# Reading a nanobody interface: mutations against a universal stress protein

The target is a universal stress protein from Rhodanobacteraceae. The site spans β-strands, the helices beside them and an adjoining loop.

Target sequence: MHRESTEAQPKSLFRHLLLPIDGSDLSLRAFSMGLELAKTFDAKVLALHVVPPFNSFAYMTELLAATELSFSQQAVQTASRYLDEAKALAKAAQVPCECHYAFGERPHQAILDAVNEHHCDLIVMATHGWHGLNRLMLGSETQKVLLQSKIPVLVCR

Starting nanobody: QLQLVESGGGLVQAGGSLRLSCTASGFTSLMGWFRQGPGKEREFVASIASPVGITYYADSVKGRFTISRDNAKNTLYLQMNSLKSEDTAVYYCAASRLISEDSVNDEEGYYYWGKGTRVTVSS

The predicted pose of the binder on its target:
């Protein structure tokens, strides 16, 4: 196979990593692994937090609406805090990082949408490790990403 | 691909009101309105972070315009009251599946755009 000299060995196998975070220690370890990979590949990263929907213990429509807005504002502040930490870690690692959040009942879909919208070429994400009686099971959102992703996924234990 | 379709533009007298709509073909976390007046750069008007309704407004429209969204219909609205001649513009619906807090009021934060709807405010 003949390639141009620039195509035969691209400087970077991966150039734009998607790094989901949820504030857990496991997601931060996956994020840190992603930063090390980005340094190795001279790549940039997208840090993504998916804000879970406010659901569904409310008993009165007016109270629910006011409670939902206040809760969502707090959830956005929490997302901002997580993303500020990610930004600081990326800056310390000298890795270019864009930080985004999304609302979504389905975190896997928000992750896949981010890949398409931002042209990411690798996902680095945590596993939940176990569920129910089987500790070898991946978290449900990680399983859905693995099944539906058209790009490589690195799952960190 | 996400598609955005605007409607509701038209001719209105100064001091009047008009309501714009924009329907998205799929879920978005951020939707907003931008406008481009004659001979001007496109500028931010308002945006809303769905589904929970956190809103952002340009200073020039605050108090006169109200952004809202019907999440069940994926439809964005802009209620424009107390219209002025300087509000004359093509109004564009814009959206993103993700939100960058740094870009909620910048074109760079929006990845999908409608074709625009013209609003003309006569004196």
């Amino acid at each position: 196979m003949h390639r141009e000299s620039t195509e035969a060995q691209p400087k970077s196998l991966f150039r734009h990593l998607l790094l989901p975070i949820d504030g857990s220690d496991l997601s931060l370890r996956a994020f840190s692994m992603g930063l090390e990979l980005a340094k190795t590949f001279d790549a940039k990263v997208l840090a993504l937090h998916v804000v879970p929907p406010f659901n569904s213990f409310a008993y009165m429509t007016e109270l629910l609406a006011a409670t939902e807005l206040s809760f969502s504002q707090q959830a956005v502040q929490t997302a901002s805090r997580y993303l500020d930490e990610a930004k600081a870690l990326a800056k310390a690692a000298q890795v270019p990082c864009e930080c985004h959040y999304a609302f979504g009942e389905r975190p896997h879909q928000a992750i896949l949408d981010a890949v398409n919208e931002h042209h990411c070429d690798l996902i680095v994400m945590a596993t939940h490790g176990w569920h129910g009686l089987n500790r070898l099971m991946l978290g449900s959102e990680t399983q859905k990403v693995l099944l539906q992703s058209k790009i490589p996924v690195l799952v960190c234990r | 691909q996400l598609q955005l379709v605007e409607s509701g533009g038209g001719l209105v007298q100064a001091g009047g009101s008009l309501r714009l709509s924009c329907t998205a073909s799929g879920f978005t976390s951020l939707m907003g309105w931008f406008r481009q007046g004659p001979g001007k750069e496109r500028e931010f008007v308002a945006s809303i972070a769905s589904p929970v309704g956190i809103t952002y407004y340009a200073d020039s429209v605050k108090g006169r315009f109200t952004i809202s969204r019907d999440n069940a219909k994926n439809t964005l609205y802009l209620q424009m009251n107390s219209l002025k001649s300087e509000d004359t513009a093509v109004y564009y619906c814009a959206a993103s599946r993700l939100i960058s807090e740094d870009s909620v009021n910048d074109e760079e934060g929006y990845y999908y755009w409608g074709k625009g709807t013209r609003v003309t405010v006569s004196s």

All structures and outcomes here are computed, and none has been checked by experiment. Residues are numbered sequentially along each chain, not by an antibody scheme. Mutations are always in the nanobody, and each mutant is built from and compared with the template, the best design so far.

## 1. p.Ile99Val/p.Glu101Thr

Ile99 pairs backbones with target Tyr101 and touches target Phe103, while Glu101 hydrogen-bonds to target Ser80. What does shortening both do?

Predicted affinity holds steady, and the template stays. Val99 keeps the pairing but loses Phe103. Thr101 bonds instead to the backbone of target Cys99, which may compensate.

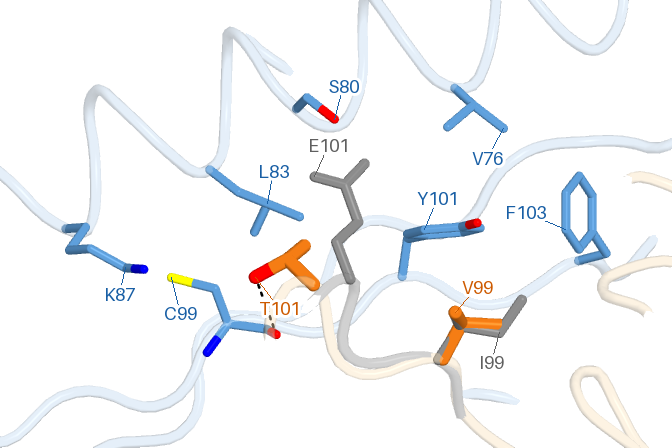
Mutations p.Ile99Val/p.Glu101Thr, with old side chains gray, new ones orange, and target residues including Ser80, Cys99 and Tyr101 blue. The close-ups each come from a single predicted structure, whose polar contacts are dashed; the text goes by what most predictions agree on, which may be fewer bonds.

## 2. p.Pro51Leu/p.Arg97Asn/p.Ser100Asp

Pro51 rests on target Phe103, Arg97 forms a salt bridge with target Asp113, and Ser100 meets target His100. How do their replacements fare?

Predicted affinity decreases. Leu51 and Asp100 keep their partners, but salt bridges to target Asp113 and Lys87 disappear. Added negative charge may suit the site's acidic residues poorly, though no mutation is isolated.

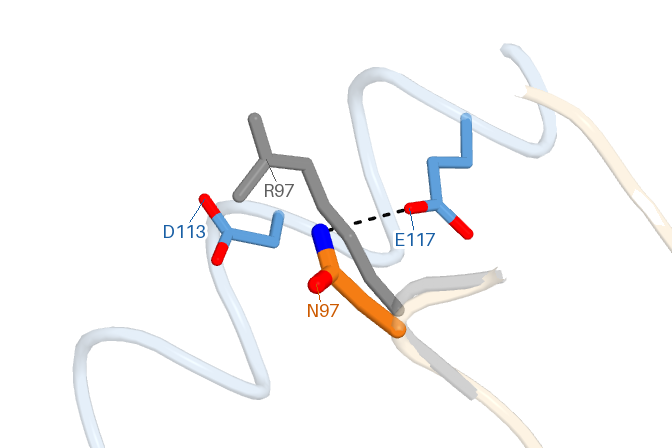
Mutation p.Arg97Asn beside target Asp113 and Glu117.

## 3. p.Ile99Glu

Ile99 lies against target Tyr101 and Phe103. What happens with glutamate there?

Predicted affinity decreases sharply, and no reliable complex emerges. Burying a charge against aromatic rings is probably costly.

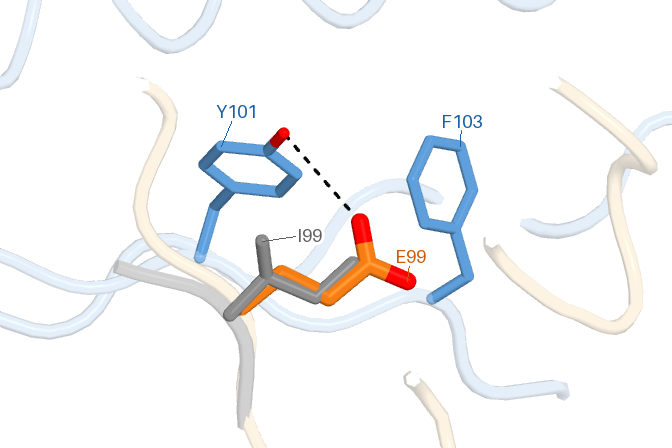
Mutation p.Ile99Glu beside target Tyr101 and Phe103.

## 4. p.Ile99Trp

What if tryptophan takes the place of Ile99 against those same target rings?

This is predicted to be severely damaging, leaving the nanobody's placement uncertain. Hydrophobicity alone seems insufficient: the large ring may obstruct backbone pairing.

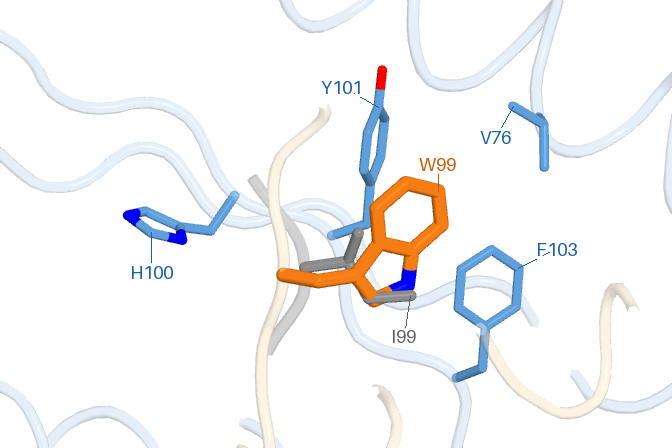
Mutation p.Ile99Trp with target Val76, Tyr101 and Phe103.

## 5. p.Ser29Trp/p.Ile99Val/p.Asp102Tyr

Ser29 bonds to the backbone of target Phe103, Ile99 pairs with target Tyr101, and Asp102 forms a salt bridge with target Lys87. What follows when all three change?

Predicted affinity decreases steeply, with no dependable structure to inspect. Since mutant 1 accommodates Val99, suspicion falls on Trp29, Tyr102 or the combination.

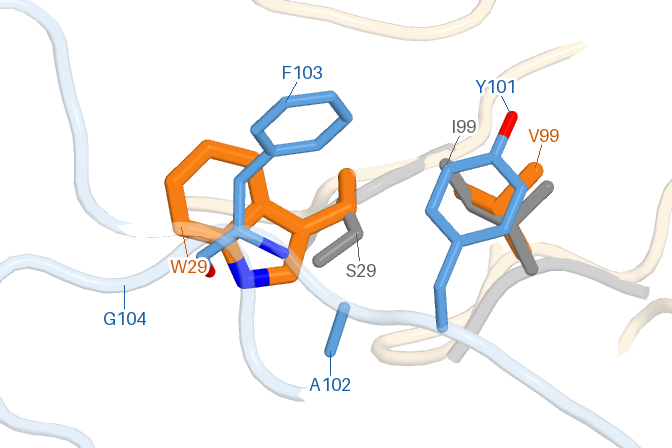
Mutations p.Ser29Trp/p.Ile99Val near target Tyr101 and Phe103.

## 6. p.Val52Asn/p.Glu101Thr

Val52 touches target Ser72 and Phe103, and Glu101 bonds to target Ser80. How do two neutral polar replacements compare?

They are predicted to be tolerated, without displacing the template. Asn52 only grazes target Glu68 and Leu69, while Thr101 again pairs with target Cys99. The packing of Val52 appears dispensable here.

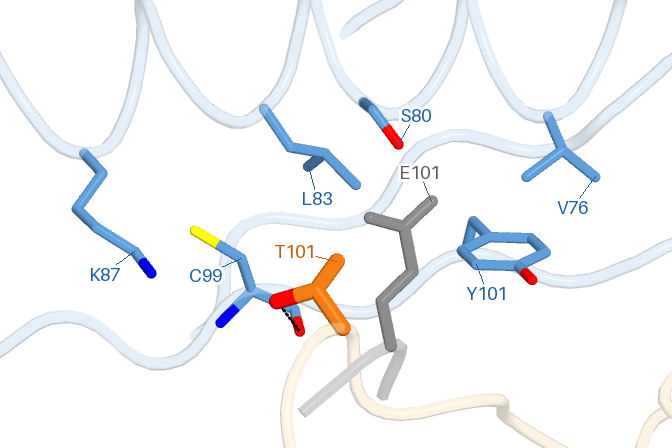
Mutation p.Glu101Thr with target Ser80, Cys99 and Tyr101.

## 7. p.Ser29Asn/p.Pro51Lys

Ser29 and Pro51 both contact target Phe103. What do asparagine and lysine do in their places?

Predicted affinity increases, and this mutant becomes the template. Asn29 retains the hydrogen bond and adds packing against target Ala102 and Phe103, while Lys51 has no stable partner. The added packing may help, but neighboring contacts also shift, the salt bridge to target Asp113 is lost, and either mutation could be responsible.

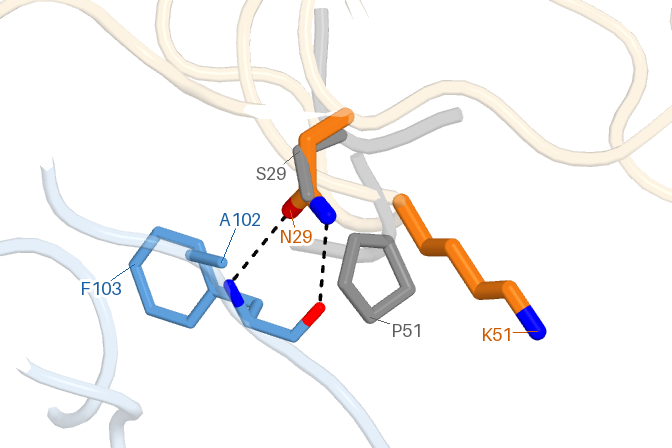
Mutations p.Ser29Asn/p.Pro51Lys beside target Ala102 and Phe103.

## 8. p.Leu98Tyr/p.Ile99Val/p.Glu101Ser

Leu98 nestles among target Leu48, His100 and Ala114. Ile99 pairs with target Tyr101, and Glu101 now reaches target Ser80, Lys87 and Cys99. How does this stretch respond to three mutations?

The set is predicted to be highly damaging and yields no trustworthy complex. Tyrosine may overfill the recess that holds Leu98, although it is not tested alone.

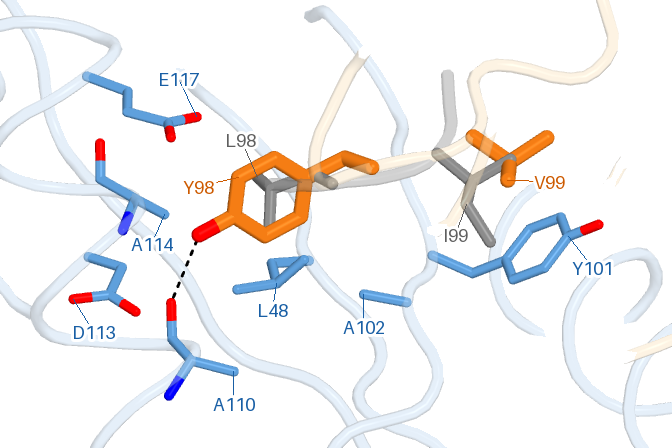
Mutations p.Leu98Tyr/p.Ile99Val with target Leu48, Tyr101 and Ala114.

## 9. p.Val52Met/p.Ser96Asn

Val52 now leans on target Glu68 and Leu69, and Ser96 hydrogen-bonds to target Glu117. What does enlarging both do?

Predicted affinity decreases greatly, and the nanobody cannot be placed reliably. Position 52 accepts asparagine in mutant 6, which tentatively points to Asn96.

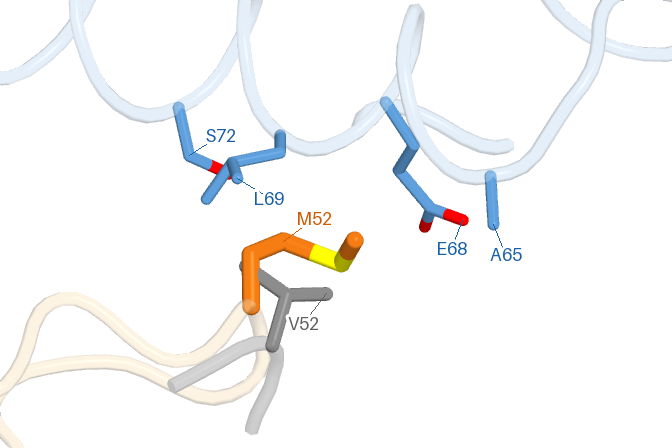
Mutation p.Val52Met near target Glu68, Leu69 and Ser72.

## 10. p.Ile54Arg/p.Leu98Gly/p.Ile99Phe

Ile54 touches target Ser72, Leu98 fills the recess by target Leu48, and Ile99 meets target Tyr101 and Phe103. What is the effect of exchanging them?

Predicted affinity decreases. Arg54 finds no lasting partner and Gly98 merely brushes the surface, though Phe99 preserves the backbone pairing. An emptied recess is one plausible cause among several.

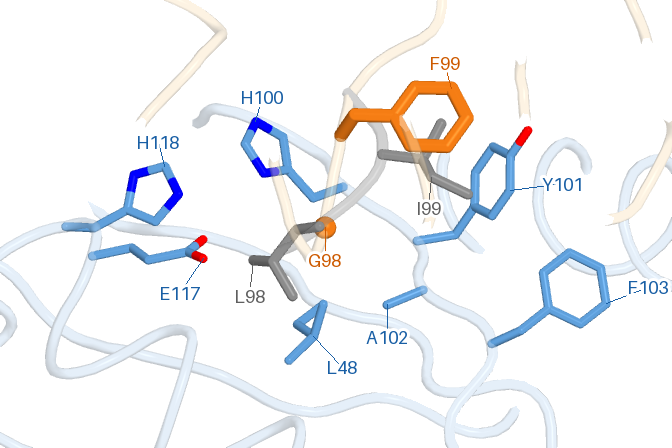
Mutations p.Leu98Gly/p.Ile99Phe with target Leu48, His100 and Tyr101.

## 11. p.Leu98Thr

Leu98 sits against target Leu48, His100 and Ala114. How does the smaller, polar threonine compare?

It is predicted to be advantageous and joins the template. Thr98 keeps that packing and adds hydrogen bonds to target His100, Glu117 and His118. Its methyl group probably suits the nonpolar part of the recess while its hydroxyl satisfies the polar rim.

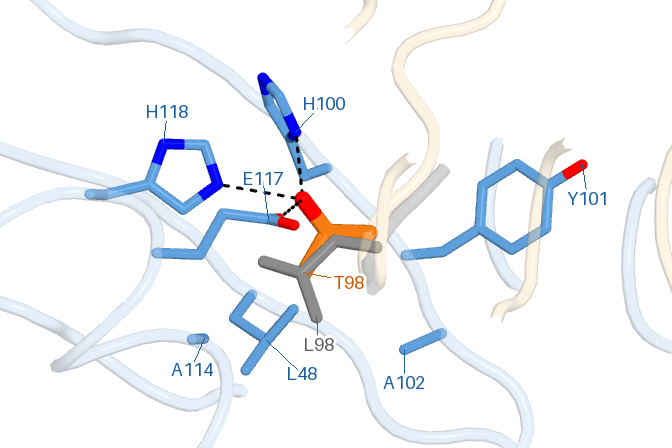
Mutation p.Leu98Thr among target Leu48, His100, Glu117 and His118.

## 12. p.Ala49Val/p.Glu108Arg/p.Tyr111Ser

Ala49 and Glu108 lack stable target contacts, whereas Tyr111 covers target His100, Glu117 and His118. What comes of changing them together?

Predicted affinity increases, and all three mutations are carried forward. Ser111 hydrogen-bonds to target Glu117, which nanobody Thr98 releases. Val49 skims target Tyr101 and Phe103, and Arg108 remains unengaged. The new bond or the altered charge might contribute, but the contacts do not settle the cause.

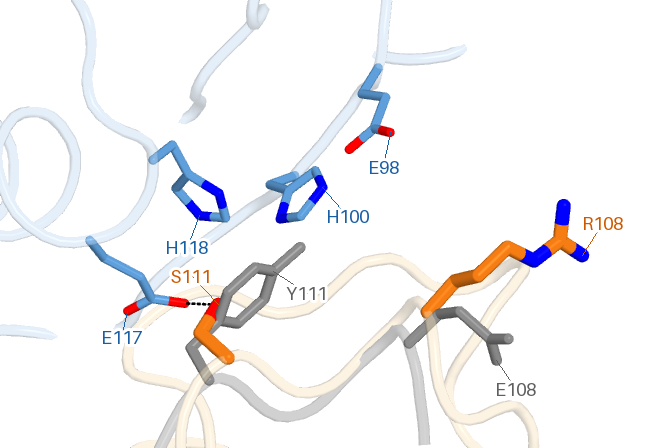
Mutations p.Glu108Arg/p.Tyr111Ser with target His100, Glu117 and His118.

## 13. p.Lys51Pro/p.Thr98Leu/p.Ile99Val

Lys51 now forms a salt bridge with target Glu68, Thr98 bonds to target His100 and His118, and Ile99 pairs with target Tyr101. How do two reversions plus valine fare?

Together they are predicted to be damaging. Pro51 and Leu98 still pack against the target, and Val99 keeps its pairing. The loss likely reflects the missing polar contacts, including the salt bridge from nanobody Arg97 to target Asp113.

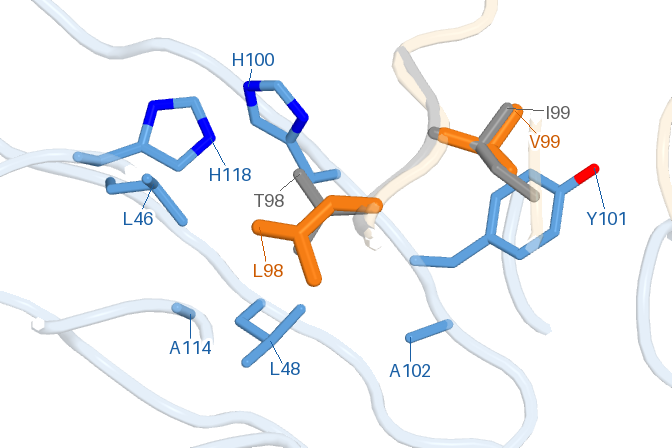
Mutations p.Thr98Leu/p.Ile99Val with target His100, Tyr101 and His118.

## 14. p.Ser96Lys/p.Arg97Tyr/p.Glu101Met

Ser96 bonds to target Glu117, Arg97 pairs its charge with target Asp113, and Glu101 bonds to target Ser80. What do these replacements bring?

Predicted affinity decreases sharply. Lys96 gains a salt bridge to target Glu117 and Met101 packs against target Leu83 and Cys99, but the Asp113 bridge and Ser80 bond vanish. The contacts do not explain so large a drop; an attractive new interaction need not mean a better design.

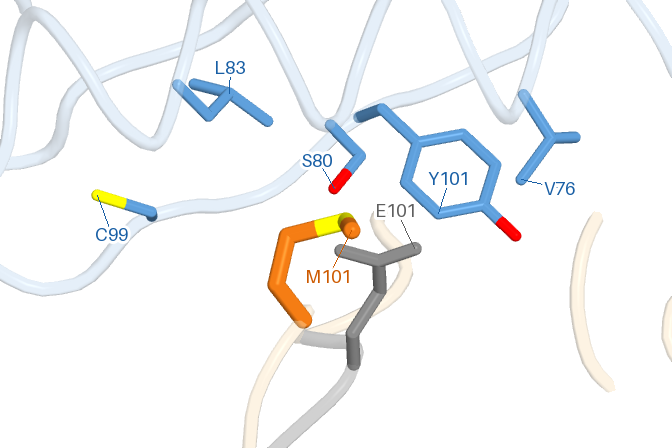
Mutation p.Glu101Met among target Ser80, Leu83, Cys99 and Tyr101.

## 15. p.Asn29Tyr/p.Thr98Tyr/p.Ile99Asn

Asn29 contacts target Phe103, Thr98 occupies the recess by target His100, and Ile99 lies on target Tyr101. What happens with two tyrosines and an asparagine?

The combination is predicted to be severely damaging, with no credible bound arrangement. Crowding at position 98 and polarity at 99 are both plausible causes, echoing mutants 8 and 3.

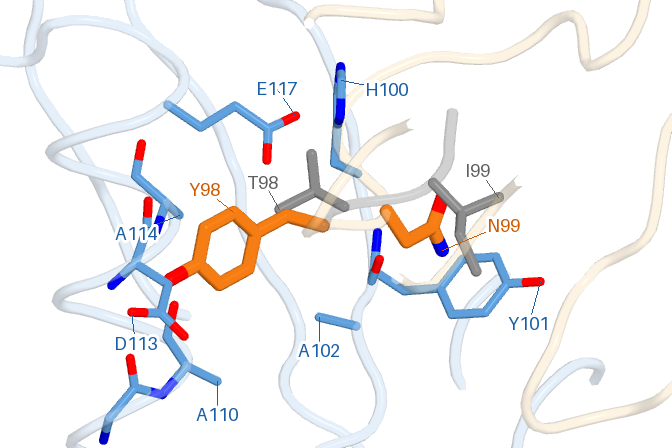
Mutations p.Thr98Tyr/p.Ile99Asn laid onto the template's pose, with target His100, Tyr101 and Ala114.

## 16. p.Val52Leu/p.Ile99Val

Val52 now touches target Ser72, Gln73 and Val76, and Ile99 meets target Tyr101. What if one grows and the other shrinks?

Predicted affinity is essentially unchanged, so the template stays. Leu52 also reaches target Phe103, Val99 keeps its pairing, and nanobody Thr98 loses target Leu48. Both positions seem to allow modest aliphatic changes.

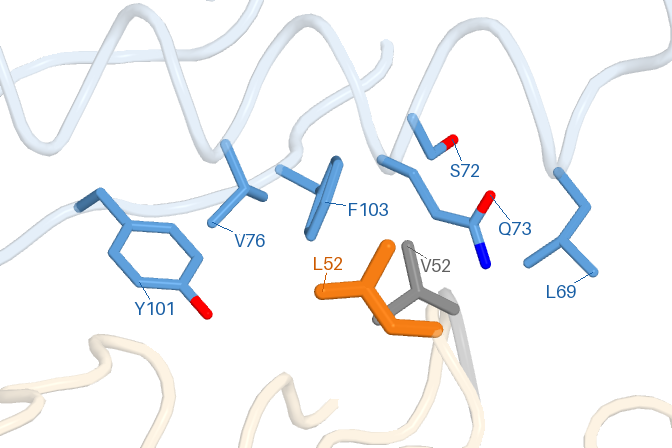
Mutation p.Val52Leu with target Ser72, Gln73, Val76 and Phe103.

## 17. p.Thr98Glu

Thr98 touches target Leu48 and Ala114 and bonds to target His100 and His118. How does glutamate compare?

Predicted affinity decreases. Glu98 bonds to both histidines but gives up Leu48 and Ala114. It also approaches target Glu117, which loses its bonds to nanobody Ser96 and Arg97. Charge repulsion and lost packing are the likely costs.

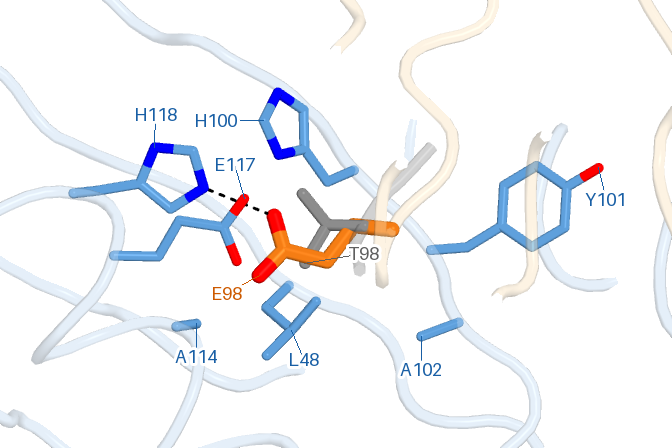
Mutation p.Thr98Glu among target His100, Glu117 and His118.

## 18. p.Asn29Tyr

Asn29 rests against target Phe103 and bonds to its backbone. What does an aromatic ring do here?

Tyrosine is predicted to be tolerated, and the template is retained. Tyr29 keeps the packing without the bond, nanobody Ile99 regains target Phe103, and the salt bridge to target Asp113 lapses. This suggests that mutant 15 suffers mainly from its other mutations.

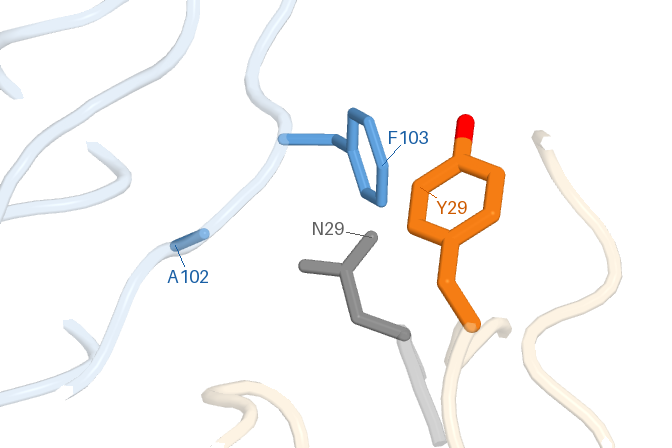
Mutation p.Asn29Tyr beside target Ala102 and Phe103.

## What the predictions favor

The best design is mutant 12, carrying p.Ser29Asn/p.Ala49Val/p.Pro51Lys/p.Leu98Thr/p.Glu108Arg/p.Tyr111Ser. Its predicted affinity is far above the starting nanobody's, and its interface is modelled with confidence.

Final sequence: QLQLVESGGGLVQAGGSLRLSCTASGFTNLMGWFRQGPGKEREFVASIVSKVGITYYADSVKGRFTISRDNAKNTLYLQMNSLKSEDTAVYYCAASRTISEDSVNDERGYSYWGKGTRVTVSS

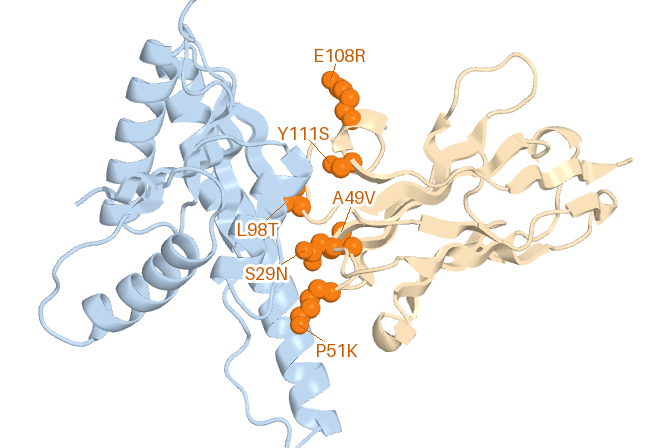
The whole complex, with the target pale blue, the nanobody pale orange and side chains that differ from the start as orange spheres.

Nanobody positions 96 to 102 form the core of the modelled interface. At 98, the predictions favor threonine: small, uncharged, and able both to pack and to bond with target His100 and His118. At 99, they favor isoleucine or valine, with the backbone paired to target Tyr101.

Around this core, the favored design offers Ser96 and Ser111 to target Glu117, and Glu101 to target Ser80. Its Lys51, Arg97 and Asp102 complement the charges of target Glu68, Asp113 and Lys87, though none of these is tested alone. Nanobody positions 29, 52 and 101 allow some variety.

The predictions argue against glutamate at nanobody position 98 or 99 and tryptophan at 99. Less certainly, because the evidence comes from combined mutations, they disfavor tyrosine or glycine at 98, larger residues at 96 and replacement of Arg97.